Biochemist: The target is a gamma-glutamylcyclotransferase family protein from Sphaerotilaceae: MSALIFTYGTLKAGFRNQHWNEGERVPGVFETLVPLPLYVIGPRHLPWLLELPGQGLRVQGELYRVDAAGLARMDELEQVDEPLWYRRAPLQVRGSDGRVWDCEVYFGCATRWAQEQVHLGPLAAYTQEHAAQRERALALGPTDSQKPRPPRRMHAEDGNSRD

The starting antibody Fv, numbered sequentially along each chain, is: VH: QVQLQESGPGLVKPSETLSLTCTVSGGFDKKLQDSWVRQPPGKGLEWIGYIQNDGITLYNPSLKSRLTISVDMSKSQFSLTLSSATAADTAVYYCARPDKDSRPFFLKYWGQGTLVTVSS VL: DIVMTQSPLSLPVTPGEPASISCRSSQSLLASNGKIYLAWYLQKPGQSPQLLIYLASKRASGVPDRFSGSGSGTDFTLKISRVEAEDVGVYYCMQRLWIPFTFGQGTRLEIK

Modelled complex:
């Protein structure tokens, strides 16, 4: 049994966690059928999509066909057994050809978003520049013993609010 | 065999910072929710918060404005600071770790606890 | 905050007899993943808490099979099929689905 998974963050091709994604990429560009708010949160700059239909922007991402074993690996990375982290839930997305697909996505919990610092968002896309900021945050580690570097600021127009 | 040991001052003056450290024999090679829990004398248990080895935290909202939990993997330690201490912070403080095998979300291994008294 | 209400608060028991402790949560502890985020702890006199039951019904490793947990949604029960002298202490239910994670007020089990 296979499932369709929409990825918007680090599971995308060319991003940090892509090797956890053993799925076969469906060709094309995809976006959420309705607007959803995508943020970057916390000291580790986590991409965090909230299940608040009609808020935020249409979020761009990639669609993957994933078998049961591949889905279990993605669920492990996203810690779906922790209810105050990510959870997998249904979503509709649209390809560039206009076709609507029923799939699943990992939503972040609203409680974590409320507790964490919000760095960016709402976004239409999680980009390589956002990933670079995350990599710098991860290099500093939990103690943050090095002098802070100013984060590279995303201009509001560059943060995909125009998409 | 996981062992946890709390350490820190047993007496803290009001308005000062309460600071405790937990030393963990099992290391930090697994992403576990290492936690602080306290128990005022003769009363029940209150969850304080947790930290993972990647620095991800979750705090009790009633304490969040005064609370910092941190981890130092090189010393096999995680720590608690609670600023602006009051008498209401007097309690036995426990550190605790989930079981990695039987659902890492429920605290299985506990330190012996350390009493912290906030008094002038 | 989610209130965890235990009954009874004091439980005198004759050794060898069964005991039952009730816990009620002010909101459901059933998560969307189908799991119930409820645990039971025992704190023996002068000791740290020890995990007895997790996910409402699963025994932690090393816990005798005379301990069992049950319940759904908002109503939970810890049962001891035959109380032994070593079971004396305060029993707490605990939820960790809703922030802050909260404990019940405790049930003191004593040998009469």
């Amino acid at each position: 049994m296979s499932a369709l998974i929409f990825t918007y963050g680090t599971l995308k091709a060319g991003f940090r966690n892509q090797h956890w994604n053993e799925g076969e990429r469906v060709p094309g560009v995809f976006e959420t059928l309705v607007p959803l708010p995508l943020y970057v949160i916390g000291p580790r700059h986590l991409p965090w999509l909230l299940e608040l239909p009609g808020q935020g922007l249409r979020v761009q991402g990639e669609l993957y066909r994933v078998d049961a074993a591949g889905l279990a690996r993605m669920d492990e990375l996203e810690q779906v057994d922790e209810p105050l982290w990510y959870r997998r839930a249904p979503l509709q997305v649209r390809g560039s050809d206009g076709r609507v697909w029923d799939c699943e996505v990992y939503f972040g919990c609203a409680t974590r978003w409320a507790q964490e610092q919000v760095h960016l968002g709402p976004l239409a896309a999680y980009t390589q520049e956002h990933a670079a900021q995350r990599e710098r945050a991860l290099a500093l580690g939990p103690t943050d013993s090095q002098k802070p570097r100013p984060p590279r600021r995303m201009h509001a127009e560059d943060g995909n609010s125009r998409d | 065999q996981v062992q946890l040991q709390e350490s820190g001052p047993g007496l803290v003056k009001p308005s000062e910072t309460l600071s405790l450290t937990c030393t963990v024999s099992g290391g930090f090679d697994k992403k576990l929710q290492d936690s602080w829990v306290r128990q005022p004398p003769g009363k029940g248990l209150e969850w304080i918060g947790y930290i993972q080895n990647d620095g991800i935290t979750l705090y009790n909202p009633s304490l969040k404005s005064r609370l910092t939990i941190s981890v130092d993997m090189s010393k096999s330690q995680f720590s608690l600071t609670l600023s602006s201490a009051t008498a209401a912070d007097t309690a036995v403080y426990y550190c605790a770790r989930p079981d990695k095998d039987s659902r890492p979300f429920f605290l299985k291994y506990w330190g012996q606890g350390t009493l912290v008294t906030v008094s002038s | 905050d989610i209130v965890m209400t235990q009954s009874p608060l004091s439980l005198p028991v004759t050794p060898g007899e069964p005991a039952s402790i009730s816990c009620r949560s002010s909101q459901s502890l059933l998560a969307s993943n189908g799991k119930i985020y409820l645990a039971w702890y025992l704190q023996k006199p002068g000791q740290s808490p020890q995990l007895l039951i997790y996910l409402a019904s699963k025994r932690a490793s090393g816990v005798p099979d005379r301990f069992s947990g049950s319940g759904s949604g908002t109503d939970f029960t810890l049962k001891i099929s035959r109380v032994e002298a070593e079971d004396v202490g305060v029993y707490y239910c605990m939820q960790r689905l809703w922030i802050p994670f909260t404990f019940g007020q405790g049930t003191r089990l004593e040998i009469k």

Structural biologist: Nothing here is measured; every structure and every effect on binding is a prediction.

Biochemist: Would you expect heavy Y59W with light N33D and I99T to destabilise the complex?

Structural biologist: Yes, it is likely far less stable than the start, which remains our reference. Originally, the heavy Tyr59 backbone hydrogen-bonds to target Gln115, light Asn33 bonds to the target Val80 backbone, and light Ile99 rests against target Thr111. The variant has no reliable pose, so its contacts are unknown. Light Asp33 may be repelled by nearby target Asp81.

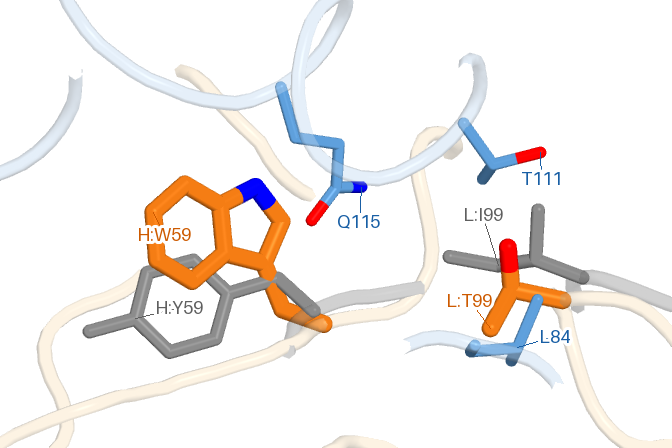
Heavy Y59W and light I99T are overlaid on the reference pose near target Leu84, Thr111 and Gln115, with old side chains gray, new ones orange and target residues blue. Each close-up shows one of several predicted models, with close polar atoms joined by dashes; the description keeps to bonds found in a majority of the models.

Biochemist: What do heavy I56V and Y59R with light F101H do to affinity?

Structural biologist: They lower predicted affinity sharply, leaving no trustworthy pose. In the reference, heavy Ile56 lies against target Arg44 and Trp85, and light Phe101 against target Leu84. Smaller or more polar replacements may weaken that packing, though heavy Arg59 could also be responsible.

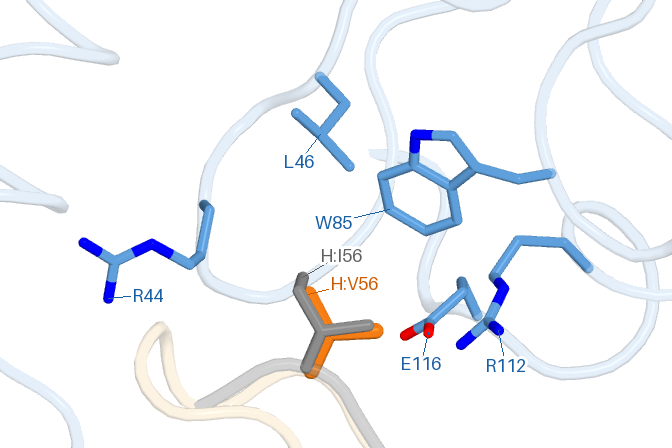
Heavy I56V is overlaid on the reference pose near target Arg44, Trp85 and Arg112.

Biochemist: True or false: heavy Q52E and R103K with light W98Q make a weaker binder.

Structural biologist: False, it is predicted to be stronger and becomes the reference. Heavy Lys103, in CDR-H3, keeps arginine's salt bridge to target Asp81. Heavy position 52 loses a faint contact with target Gln79, while light 98 gains one with target Leu84. The pose shifts: heavy Leu58 now meets target Gln115, and heavy Lys64 loses its hydrogen bond there. These contacts do not clearly explain the gain.

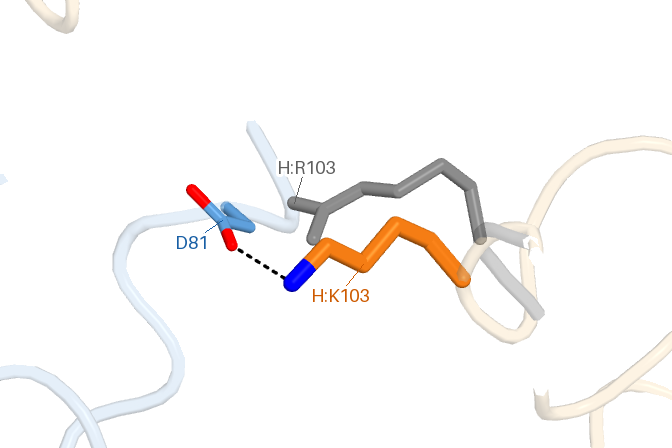
Heavy R103K is shown beside target Asp81, with the old binder overlaid on the new pose.

Biochemist: Should I expect heavy T57R and L58I with light F101Y to boost binding?

Structural biologist: No, expect a steep decline. Heavy 57 trades its backbone hydrogen bond to target Arg112 for a bond to the target Thr143 backbone. Heavy Leu58 reaches target Leu84, Arg112 and Gln115, but isoleucine, branching closer to the backbone, keeps only Leu84, which light Tyr101 merely grazes. Heavy Tyr50 also loses its bond to target Arg112, so disruption around that arginine plausibly contributes.

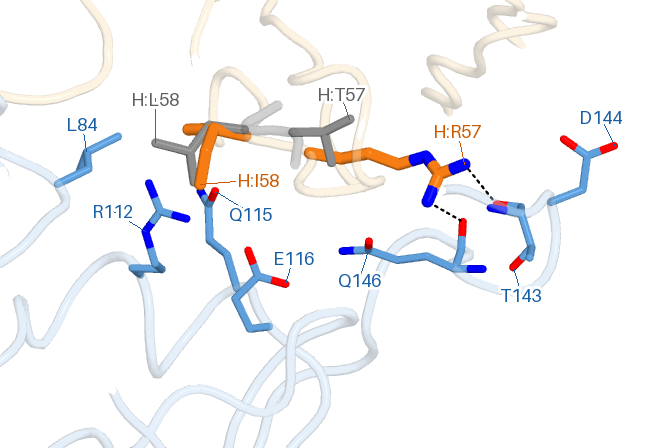
Heavy T57R and L58I are shown with target Leu84, Arg112, Gln115 and Thr143.

Biochemist: Does the variant with heavy T57I and L58T plus light L97V bind more tightly than the reference?

Structural biologist: No, far less tightly in the prediction. Both mutated heavy positions disengage, while light Val97 still touches target Pro83 as leucine does. In the shifted pose, heavy Glu52 gains salt bridges to target Arg44 and Arg112, but these apparently cannot offset the losses, which extend to target Trp85 and Gln115.

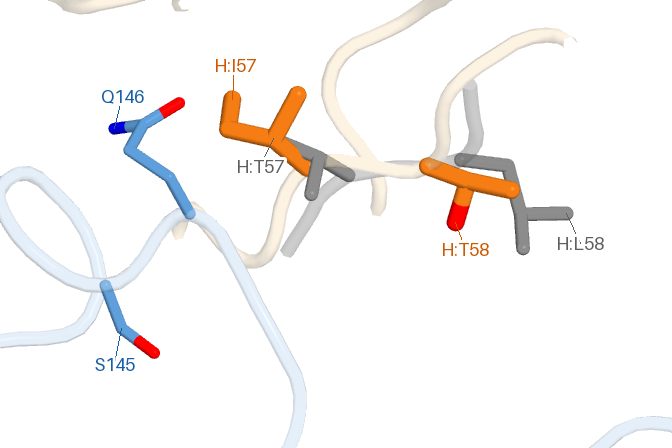
Heavy T57I and L58T are shown near target Ser145 and Gln146, with the old binder overlaid on the new pose.

Biochemist: Is heavy D54I with G55L an improvement?

Structural biologist: Yes, a predicted improvement, and the new reference. In CDR-H2, heavy Asp54 leans on target Arg44 and heavy Gly55 hardly reaches the target. Now isoleucine sits against target Pro142 and leucine against target Pro43; proline rings offer nonpolar surfaces that suit such side chains. The pose shifts, pairing heavy Glu52 with target Arg112 but bringing heavy Asp72 near the like-charged target Asp144. The packing and salt bridge may both help.

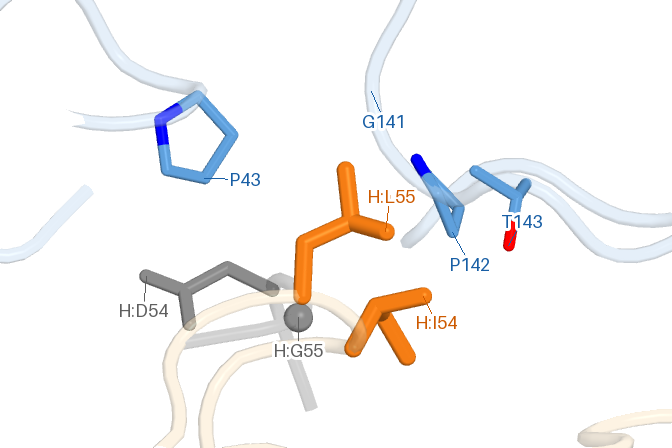
Heavy D54I and G55L are shown near target Pro43 and Pro142, with the old binder overlaid on the new pose.

Biochemist: Would you expect light R96D and I99T to destabilise the complex?

Structural biologist: Yes, probably severely, and no dependable pose emerges. In CDR-L3, light Arg96 forms a salt bridge with target Glu82, which aspartate would be expected to repel. Light Ile99 covers target Leu84, Thr111 and Gln115, and threonine offers less nonpolar surface.

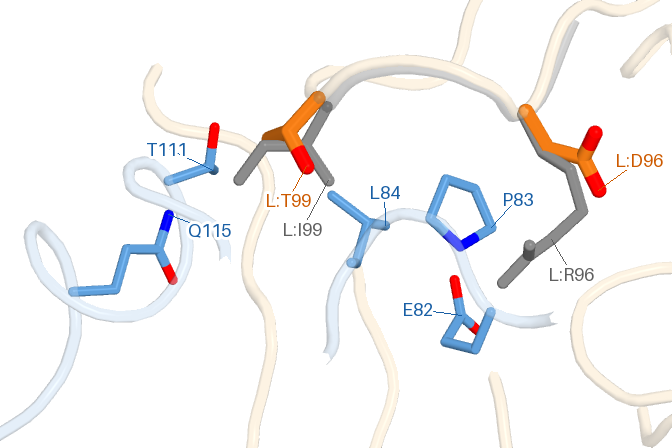
Light R96D and I99T are overlaid on the reference pose near target Glu82, Leu84, Thr111 and Gln115.

Biochemist: What do heavy K31H and T57E do to affinity?

Structural biologist: They lower it, by prediction. Heavy Lys31, in CDR-H1, forms a salt bridge with target Glu157; histidine, shorter and mostly neutral, only brushes target Asp163. Heavy 57 goes from glancing contacts to a backbone hydrogen bond with target Arg112, but heavy Glu52 loses its bridge there. The missing charge pairs may explain the decline.

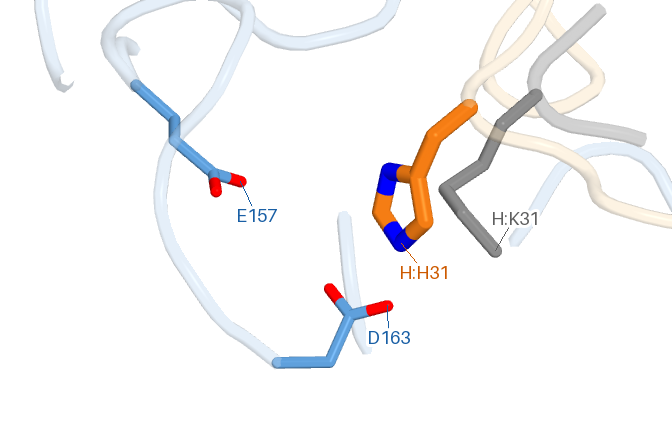
Heavy K31H is shown with target Glu157 and Asp163.

Biochemist: True or false: heavy N53D and Y59T weaken binding.

Structural biologist: True, the modelled binding is weaker. Heavy 53 swaps a backbone hydrogen bond to target Arg44 for a salt bridge, and heavy Thr59 keeps the backbone bond to target Gln115 while adding another. However, heavy Ile54 leaves target Pro142, which may outweigh those polar gains.

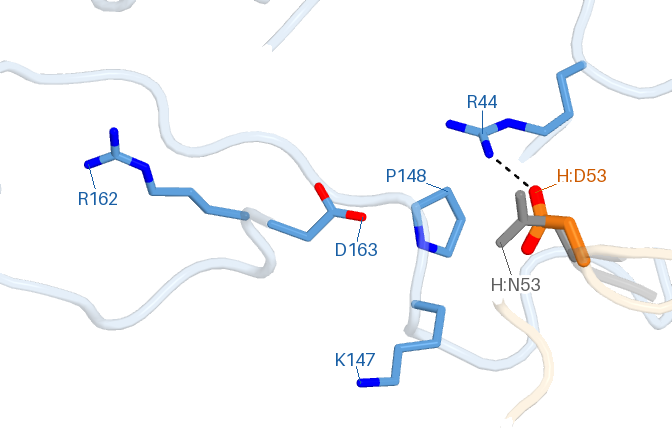
Heavy N53D is shown with target Arg44, Lys147 and Arg162.

Biochemist: Should I expect heavy L55E with light L97I to boost binding?

Structural biologist: No, expect essentially no change, so the reference stays. Heavy Glu55 retains leucine's contact with target Pro43, reaches target Pro142 and pairs with target Arg44. The cost of stripping water from a charge may cancel those additions. Light Ile97 preserves the contact with target Pro83.

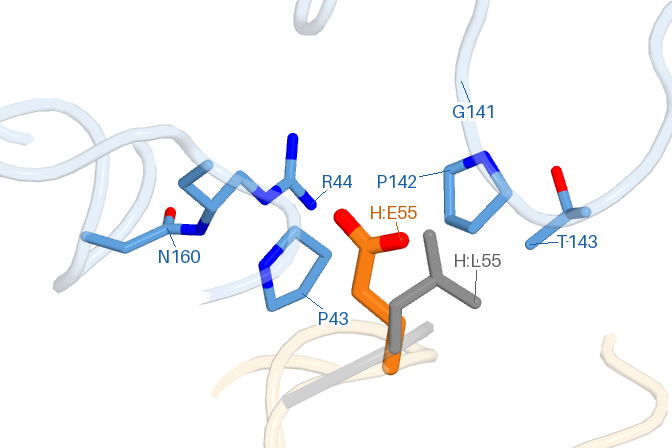
Heavy L55E is shown with target Pro43, Arg44 and Pro142.

Biochemist: Does the variant with heavy Y50K and light Y37V bind more tightly?

Structural biologist: No, its computed binding is much looser. Heavy Tyr50 hydrogen-bonds to target Arg112; lysine, sharing that arginine's charge, makes no lasting contact. Light Tyr37, in CDR-L1, bonds to the target Asp81 backbone and lies against target Pro83, whereas valine only skims the proline. The pose shifts, and heavy Gln33 releases target Glu82.

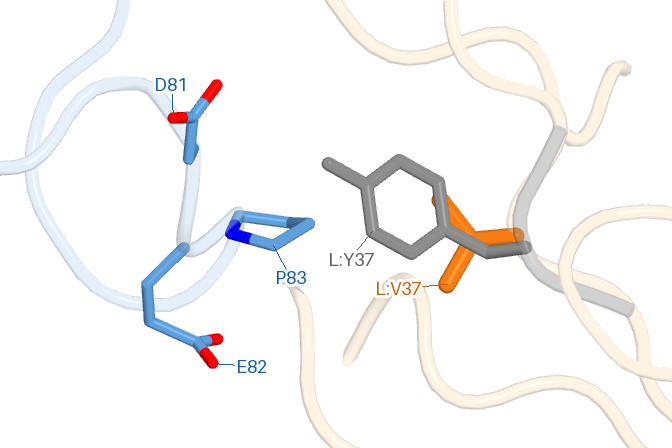
Light Y37V is shown with target Asp81, Glu82 and Pro83.

Biochemist: Is heavy I56K and L58R with light K35D an improvement?

Structural biologist: No, it is a large predicted step backward, without a credible pose. The heavy mutations replace nonpolar packing with positive charges near target Arg44 and Arg112. Light K35D turns the salt-bridge partner of target Asp81 into another acid. Any of these could cause repulsion.

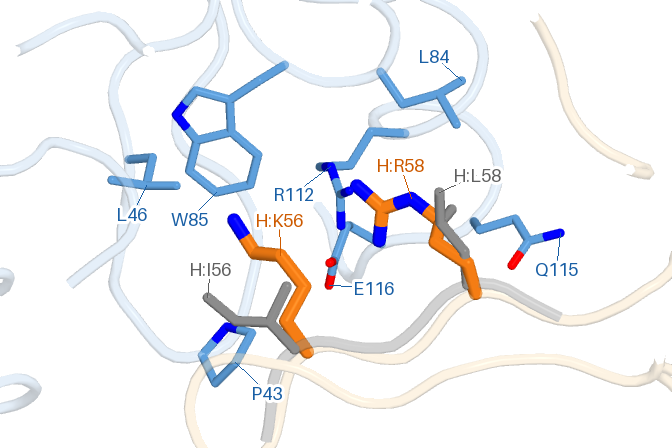
Heavy I56K and L58R are overlaid on the reference pose near target Leu84, Trp85 and Arg112.

Biochemist: Would you expect heavy I54W and P104T to destabilise the complex?

Structural biologist: No, stability likely stays about the same, and the reference stands. Tryptophan keeps isoleucine's contact with target Pro142 and adds target Pro148, while threonine loses proline's marginal contact with target Asp81. Heavy 54 seems to have room for a larger side chain.

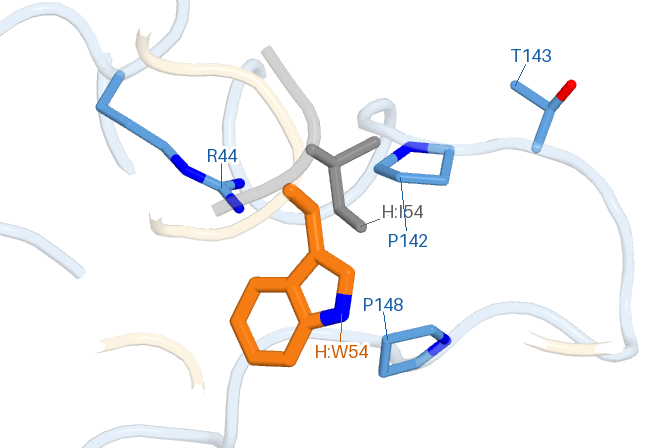
Heavy I54W is shown with target Pro142 and Pro148.

Biochemist: What do heavy Y59N and light Y37T do to affinity?

Structural biologist: They reduce predicted affinity greatly. Heavy Asn59 keeps the backbone bond to target Gln115, but light Thr37, like valine, loses the target Asp81 bond and scarcely reaches target Pro83. As the pose shifts, hydrogen bonds to target Arg112 and Val80 also disappear. Light 37 may need tyrosine's reach, although it never changes alone.

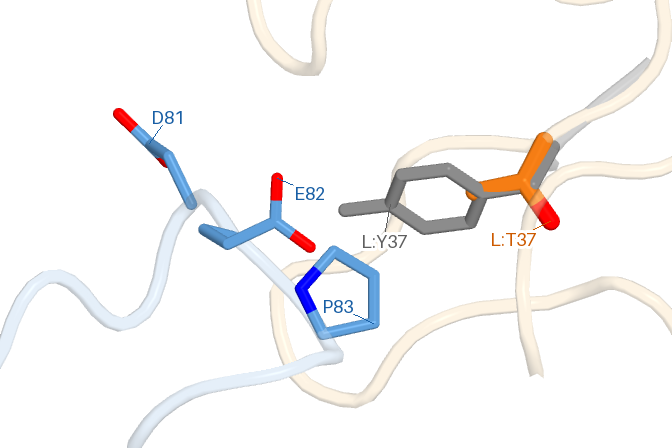
Light Y37T is shown with target Asp81, Glu82 and Pro83.

Biochemist: Which design is best overall?

Structural biologist: The one carrying heavy Q52E, D54I, G55L and R103K with light W98Q, predicted to bind far better than the start: VH: QVQLQESGPGLVKPSETLSLTCTVSGGFDKKLQDSWVRQPPGKGLEWIGYIENILITLYNPSLKSRLTISVDMSKSQFSLTLSSATAADTAVYYCARPDKDSKPFFLKYWGQGTLVTVSS VL: DIVMTQSPLSLPVTPGEPASISCRSSQSLLASNGKIYLAWYLQKPGQSPQLLIYLASKRASGVPDRFSGSGSGTDFTLKISRVEAEDVGVYYCMQRLQIPFTFGQGTRLEIK

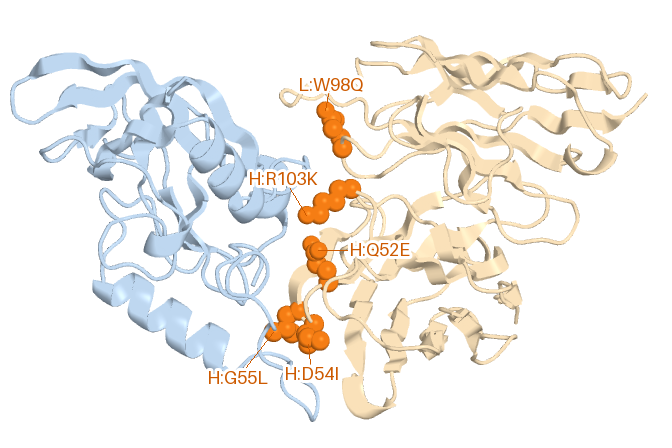
The final complex shows the target in pale blue, the binder in pale orange and the mutated side chains as orange spheres.

Biochemist: What does this target want from a binder?

Structural biologist: The predictions favor positive charges at light 35, light 96 and heavy 31, facing target Asp81, Glu82 and Glu157, and an acid at heavy 52 facing target Arg112 and Arg162. They favor hydrogen-bonding tyrosines at light 37 and heavy 50, plus nonpolar packing from heavy Ile56 and Leu58 and light Leu97, Ile99 and Phe101, around the target loop from Pro83 to Trp85. Heavy 54 and 55 suit side chains that reach target Pro142 and Pro43, with latitude in their identity.

They disfavor like charges facing each other, shortening those tyrosines, replacing heavy Tyr59, and trading established packing for extra polar contacts. Because the mutations come in groups, each individual preference remains an inference.